Client: One target phenylalanine has binder side chains gathered all around it. The target is a peptidase A1 domain-containing protein from Sar: MQALWDSKQLAEPVFGFFLGDVEQGQLVFGGVDPQHYTGNFSWVPVSRAGYWEVALDSVSVGAKKFMTLTKSRRAIVDSGTSLIVGPAAEVKAIAALMGATVVQKHYVVNCQDSWPSISFSLGGKDFELSGGDLILKISGHCVLGIQALDMPNPFWILGGVFMRKYYVQFDWGQKRLGFALSAGTPTNLV

The starting design is a 65-residue minibinder: LPNIEFEVEPTDRPGVWKPYMSLRRLRRVFRLLVSPDYYPVFTPVPAPDGRGIWLRVRFRRRPRQ

Predicted structure:
């Protein structure tokens, strides 16, 4: 397969990836760290191993999914991108439902007690982000953690905003991604 | 060749290795881990205190095909 790992030193052909809210994160080779996730992993097959790409079924807004977008069919997981990134038409539709306005390429929302959640369906499994997960507070302003970017073959990038909520296990042996709710701090003080 | 090399310490599970690192460094390492152009190489090295084994992590470019 495309990602060749000579891993005789590793217990399993995987790596685990934790992004905290503090200045540090954690990388685990050969396994995962139970101190940084809760519950069980939800497994999603990789559709293109060299890029850690998964099938995207839909992007939905609200707990009752009163808007569901199905046009983009691919997502990648990428901690090199700080926000969630999607095609401009889809992001604009979501931003409108969030009550966002554009200020210098950012989607600004009213600072309020709650916002609609957003759910990504990946390989038939839902991954929800609440307002607390999606909204960044910057200098007294509330900014949506989603940006627009158009590309020739549209896809979504699940960057740092997504990965801070979901601990990600990259399994190159079985060509799948594992997702679990993130927990704990990046230091061993907990 | 990327100029990223680091050492990781063992956990209480054999064959499982970890570091904490700055988010900036983690993003750089992540880019190499998921890149189609590179793969990691793991080399056992002595622990800094001389007790046990750590792994040195380096990245090599995949052969062009």
């Amino acid at each position: 397969m495309q990602a060749l790992w000579d891993s005789k030193q590793l217990a399993e052909p995987v790596f685990g990836f934790f992004l905290g809210d503090v200045e540090q994160g954690q990388l685990v080779f050969g396994g995962v760290d139970p101190q940084h996730y809760t519950g069980n992993f939800s497994w999603v097959p990789v559709s293109r191993a060299g890029y850690w790409e998964v099938a995207l079924d839909s992007v939905s807004v609200g707990a009752k999914k009163f808007m569901t977008l199905t046009k983009s069919r691919r997502a990648i997981v990428d901690s090199g991108t700080s926000l969630i990134v999607g095609p401009a038409a889809e992001v604009k539709a979501i931003a409108a439902l969030m009550g966002a306005t554009v200020v210098q390429k950012h989607y600004v929302v009213n600072c309020q007690d709650s916002w609609p959640s957003i759910s990504f369906s990946l390989g038939g499994k839902d991954f929800e982000l609440s307002g607390g997960d999606l909204i960044l507070k910057i200098s007294g302003h509330c900014v949506l953690g989603i940006q627009a970017l158009d590309m020739p073959n549209p896809f979504w990038i699940l960057g740092g905003v997504f990965m801070r909520k979901y601990y990600v296990q990259f399994d190159w042996g079985q060509k799948r991604l594992g997702f679990a709710l993130s927990a704990g701090t990046p230091t061993n003080l907990v | 060749l990327p100029n990223i090399e680091f050492e990781v310490e063992p956990t209480d599970r054999p064959g499982v290795w970890k570091p904490y690192m700055s988010l900036r460094r983690l993003r750089r390492v992540f880019r190499l881990l998921v890149s189609p152009d590179y793969y990691p190489v793991f080399t056992p090295v002595p622990a800094p205190d001389g007790r046990g084994i750590w792994l040195r992590v380096r990245f090599r470019r995949r052969p062009r095909q």

Consultant: That is target Phe29, contacted by binder Phe6, Val8, Leu33, Phe42 and Val57. The binder's second strand pairs with the target strand carrying it, and its helix lies alongside. All structures and outcomes here are computed, not measured.

Client: Before I order R31Y+F42L, does it hurt predicted binding?

Consultant: Yes, it suffers. Binder Arg31 hydrogen-bonds to the backbone of target Gly80; tyrosine finds no steady partner. Binder Phe42, on the third strand, touches target Trp5, Gln9, Leu10 and Phe29, while the smaller leucine keeps only Leu10. Either loss could matter.

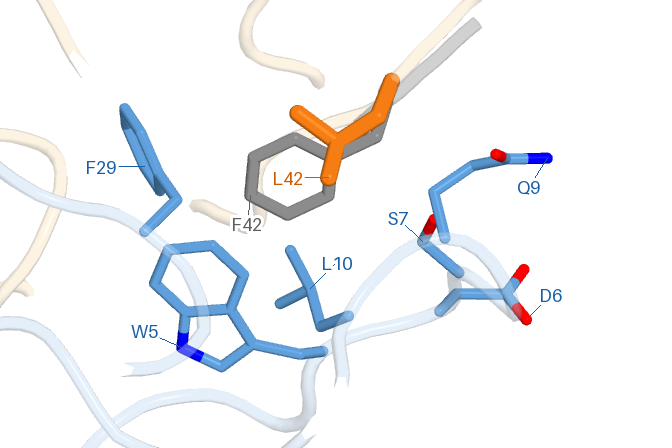
F42L near target Trp5, Leu10 and Phe29, with the old side chain gray, the new one orange and target residues blue. Dashes in these pictures mark polar contacts in a single prediction; a bond that most other predictions lack is treated as absent in the text.

Client: Is F30Y an upgrade over the running best?

Consultant: No, it's predicted to be a sideways move. Either ring at this helix position rests against target Phe17, Asp78, Ser79 and Phe170. The hydroxyl adds a hydrogen bond to the backbone of target Val77, perhaps just repaying the cost of burying it.

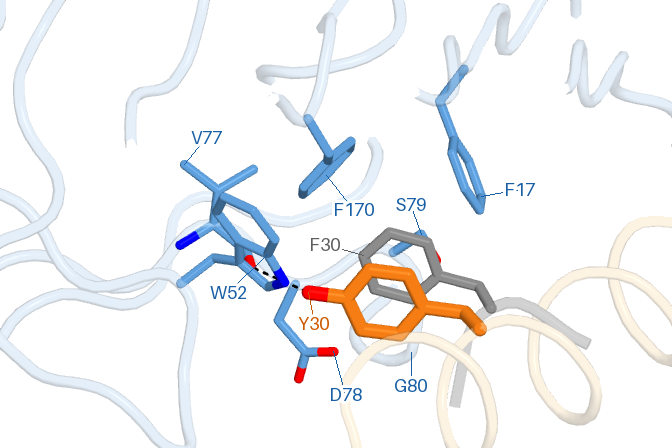
F30Y among target Phe17, Val77, Asp78 and Phe170.

Client: With V16Y+F30R, would the complex be more or less stable?

Consultant: Far less stable, as modelled, with no reliable pose to inspect. Binder Val16 ordinarily sits in a loop against target Gly30 and Gly31. Tyrosine might crowd that spot, or arginine might bring charge into Phe30's partly aromatic pocket.

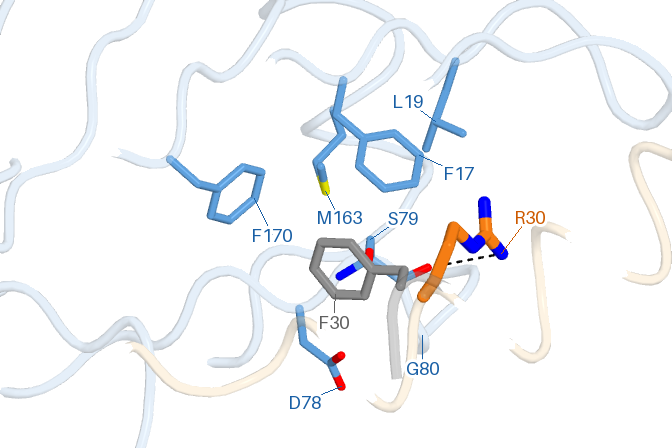
F30R with target Phe17, Asp78 and Phe170.

Client: I only have budget for improvements. Does L26H+L33F qualify?

Consultant: It doesn't; predicted binding falls steeply and the binder's placement becomes uncertain. Both leucines are on the helix: Leu26 meets target Phe17 and Gly25, and Leu33 nestles among target Trp5, Phe15, Leu27 and Phe29. Histidine may be too polar, or phenylalanine too bulky.

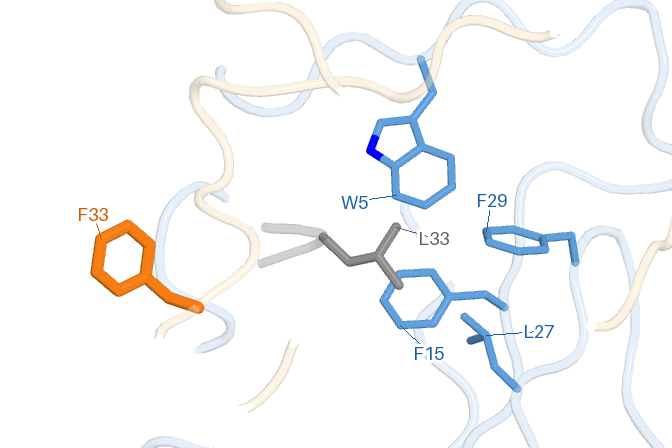
L33F laid onto the earlier pose, near target Trp5, Phe15, Leu27 and Phe29.

Client: Would the L26E+R62N variant lose its grip?

Consultant: Yes, the modelled grip loosens drastically, again without a trustworthy pose. Binder Arg62, in the tail, normally bonds to the backbone of target Gln2. Both polar replacements for Leu26 accompany a collapse, suggesting a need for hydrophobic contact there, though neither comes alone.

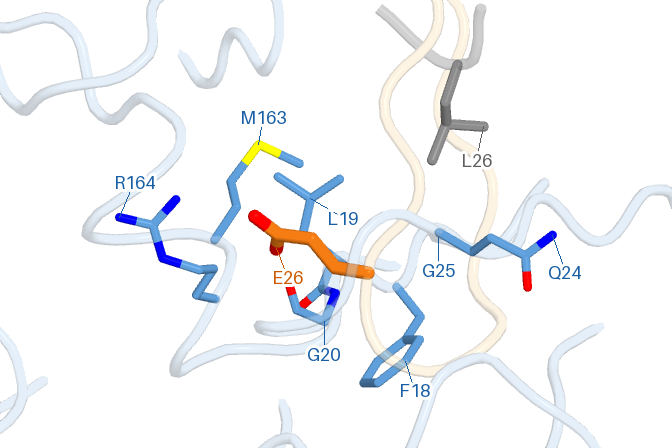
L26E laid onto the earlier pose, near target Leu19, Gly25 and Arg164.

Client: Before P44A goes on the order sheet, does it hurt binding?

Consultant: Yes, it's predicted to. Binder Pro44, on the third strand, leans on target Gln9, which alanine only grazes. Contacts also rearrange around target Phe29, and binder Val16 leaves target Gly30 and Gly31, so the cost may be spread out.

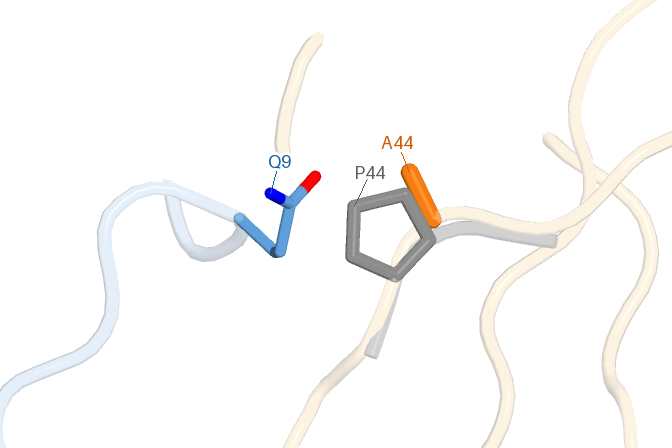
P44A beside target Gln9.

Client: Would R27K+R31E be an upgrade?

Consultant: No, the prediction is level. On the helix, Glu31 gives up the arginine's bond to target Gly80, while Lys27 settles against that glycine; Arg27 only brushes target Ser79. Arg31 looks dispensable, casting suspicion on F42L earlier, although lysine may be compensating.

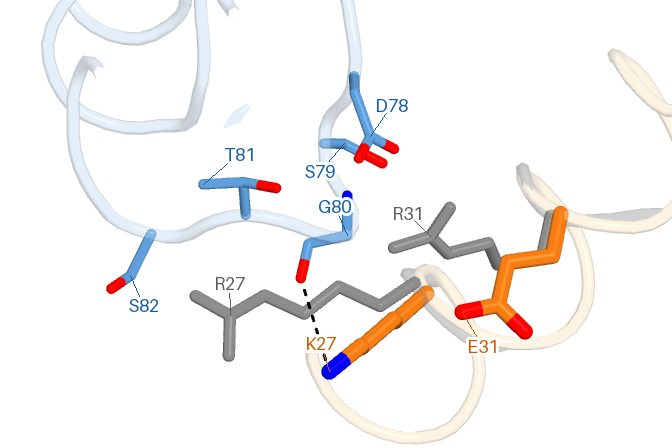
R27K+R31E near target Ser79 and Gly80.

Client: If P36N went in, would the complex gain or lose stability?

Consultant: It gains in the model, and this becomes the running best. In the loop after the helix, proline skims target Gly50, and asparagine skims Gly50 and Tyr51. Those contacts hardly explain the gain; a freer backbone might.

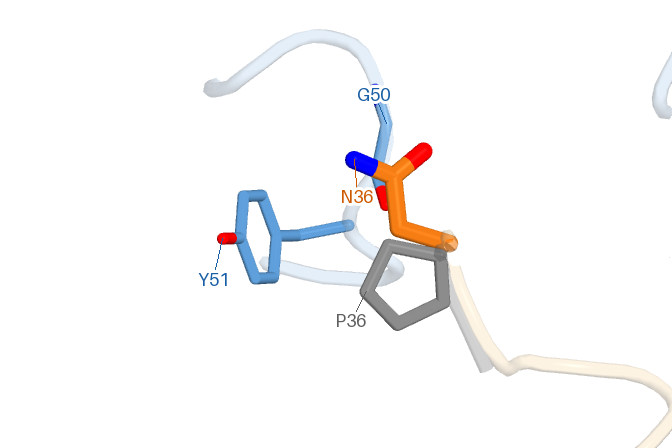
P36N beside target Gly50 and Tyr51.

Client: On top of P36N, does V34M earn a place in the budget?

Consultant: It doesn't; computed binding drops sharply. Binder Val34, on the helix, touches target Trp52. Methionine reaches target Phe15 and Phe170 as well, but those extra contacts may reflect crowding.

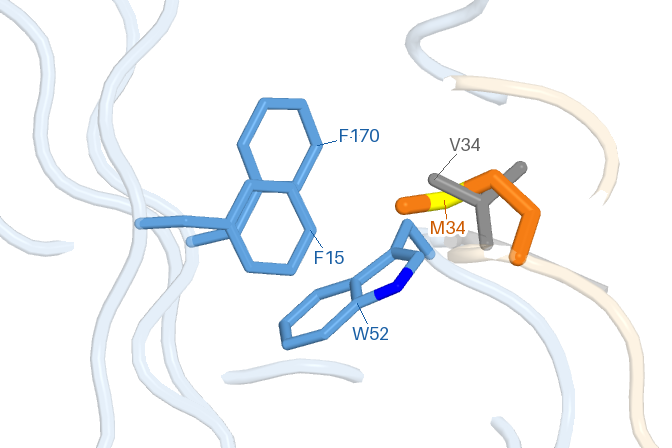
V34M among target Phe15, Trp52 and Phe170.

Client: Would W17Y+L23S loosen the grip?

Consultant: Yes, it's expected to. On the pairing strand, Tyr17 keeps the backbone bond to target Phe29 and touches target Leu10, but loses tryptophan's packing on Phe29 and its bond to target Gln9. On the helix, Ser23 trades some of leucine's packing for hydrogen bonds to the backbone of target Val22, Glu23 and Gln24. The trial can't apportion the loss.

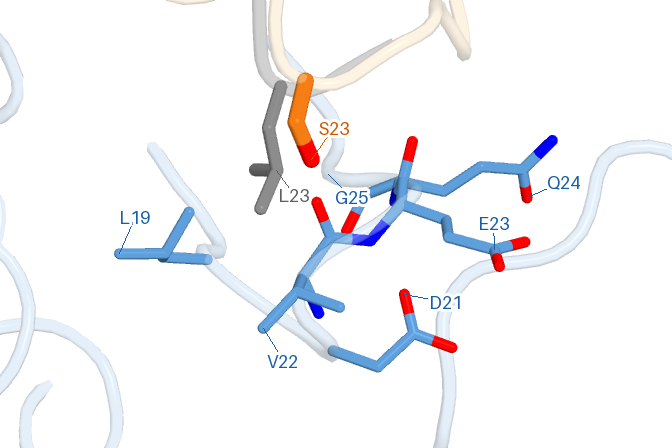
L23S beside target Val22, Glu23 and Gln24.

Client: Before I order V34L, does it harm binding?

Consultant: Yes, severely, by prediction. Leucine adds target Phe170 to the Trp52 contact, but binder Pro19 and Met21 lose their backbone bonds to target Leu27 and Gly25. Taken with methionine, this suggests that longer side chains wedge the partners apart.

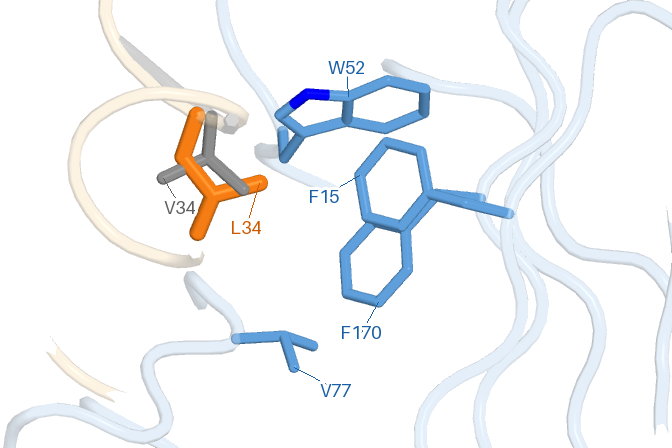
V34L near target Trp52 and Phe170.

Client: Is F30H an upgrade over the running best?

Consultant: No, it's a predicted downgrade. Histidine keeps phenylalanine's neighbours and adds hydrogen bonds to target Ser79. Since tyrosine is tolerated, the pocket probably prefers a larger, more hydrophobic ring.

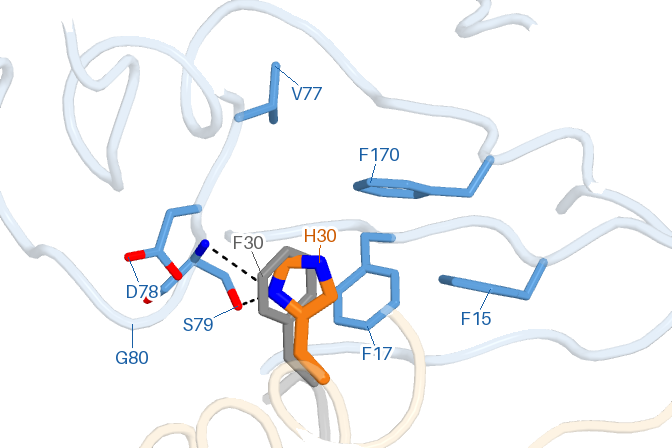
F30H among target Phe17, Ser79 and Phe170.

Client: Would R62L make the complex more or less stable?

Consultant: About equally stable, as computed. In the running best, binder Arg62 only brushes target Gln2, Trp5 and Trp172, and leucine only brushes target Leu4. This tail position seems to contribute little, making L26E the likelier cause of the earlier collapse.

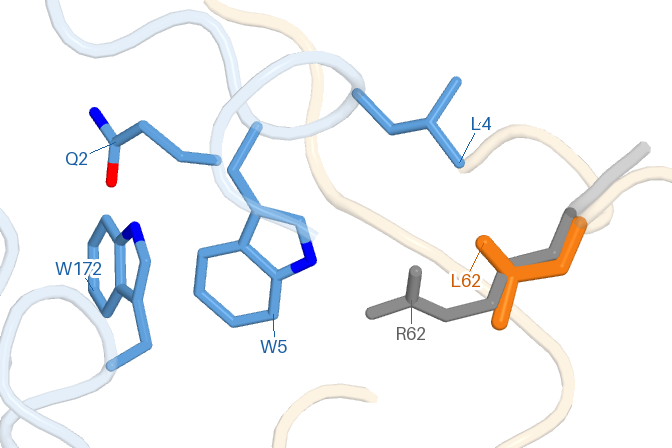
R62L near target Gln2, Leu4, Trp5 and Trp172.

Client: Does Y20W qualify for my budget?

Consultant: It doesn't; predicted binding goes down. Binder Tyr20, on the pairing strand, lies against target Gln26 and hydrogen-bonds to target His36. Tryptophan spreads onto target Phe18, Gly25 and Pro186 but loses that bond, which may matter more than the added surface.

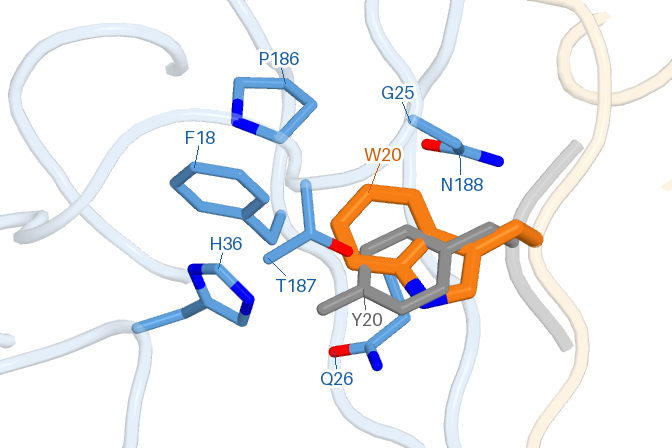
Y20W near target Phe18, Gln26, His36 and Pro186.

Client: If P19T+P44N were made, would it lose grip?

Consultant: No, the modelled grip tightens greatly, giving a new running best. Thr19 keeps proline's backbone bond to target Leu27 but not its packing, and binder Phe6 now reaches that leucine. Asn44 has little of proline's contact with target Gln9. Threonine suits strands and restores a backbone NH, which could help, but neither edit is tested alone.

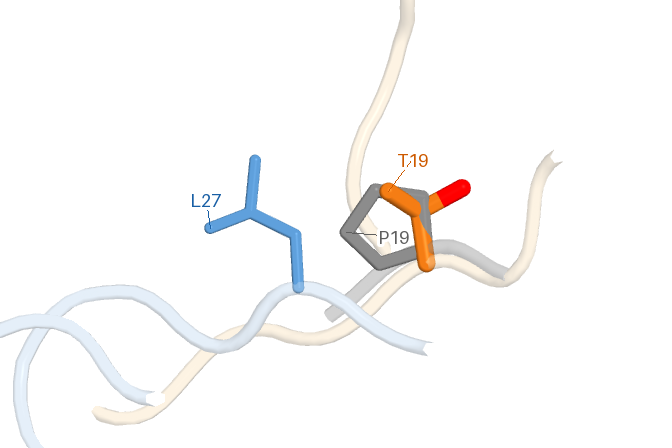
P19T beside target Leu27.

Client: With those edits kept, does adding S22P hurt binding?

Consultant: Yes, predicted binding suffers heavily. Binder Ser22, ending the pairing strand, only skims target Glu23 and Gln24, and proline has no lasting contact. The pose shifts, and binder Trp17 loses its bond to target Gln9. Proline may distort the turn into the helix.

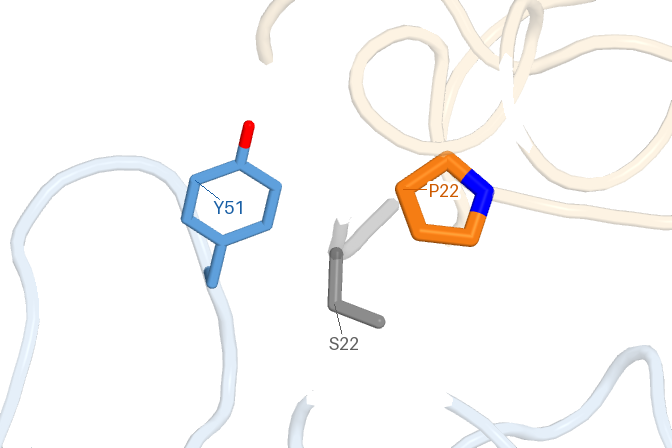
S22P, with the old binder laid onto the new pose, and target Tyr51.

Client: Which design comes out best overall?

Consultant: The one carrying P19T+P36N+P44N, with a confident interface and predicted binding far above the start: LPNIEFEVEPTDRPGVWKTYMSLRRLRRVFRLLVSNDYYPVFTNVPAPDGRGIWLRVRFRRRPRQ

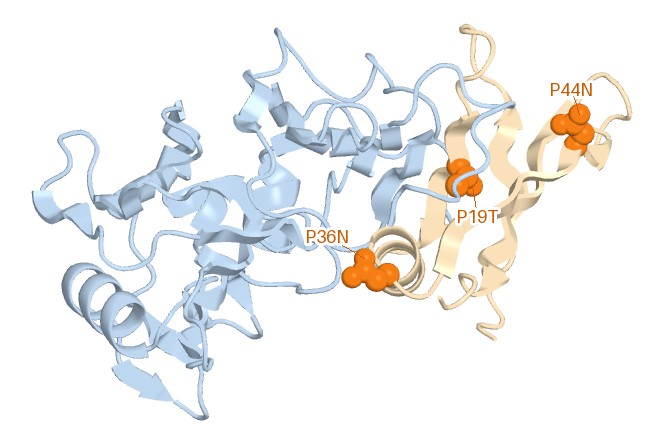
The final complex, target pale blue and binder pale orange, with the changed side chains as orange spheres.

Client: So what does this target want?

Consultant: The predictions favor backbone pairing of binder residues 17, 19 and 21 with target Phe29, Leu27 and Gly25. Along that strand, they favor keeping Trp17 and a Tyr20 that bonds to target His36, with Thr19 accompanied by Asn44 on the third strand. Asparagine suits loop position 36.

On the hydrophobic face, they favor phenylalanine or tyrosine at binder position 30 and compact valine at 34, with Leu26, Leu33 and Phe42 supported less directly by paired edits. Binder positions 27, 31 and 62 look more forgiving. Avoid longer side chains at 34, histidine at 30, tryptophan at 20, proline at 22, alanine at 44 and probably polar residues at 26. Here, extra contacts alone are a poor guide to predicted binding.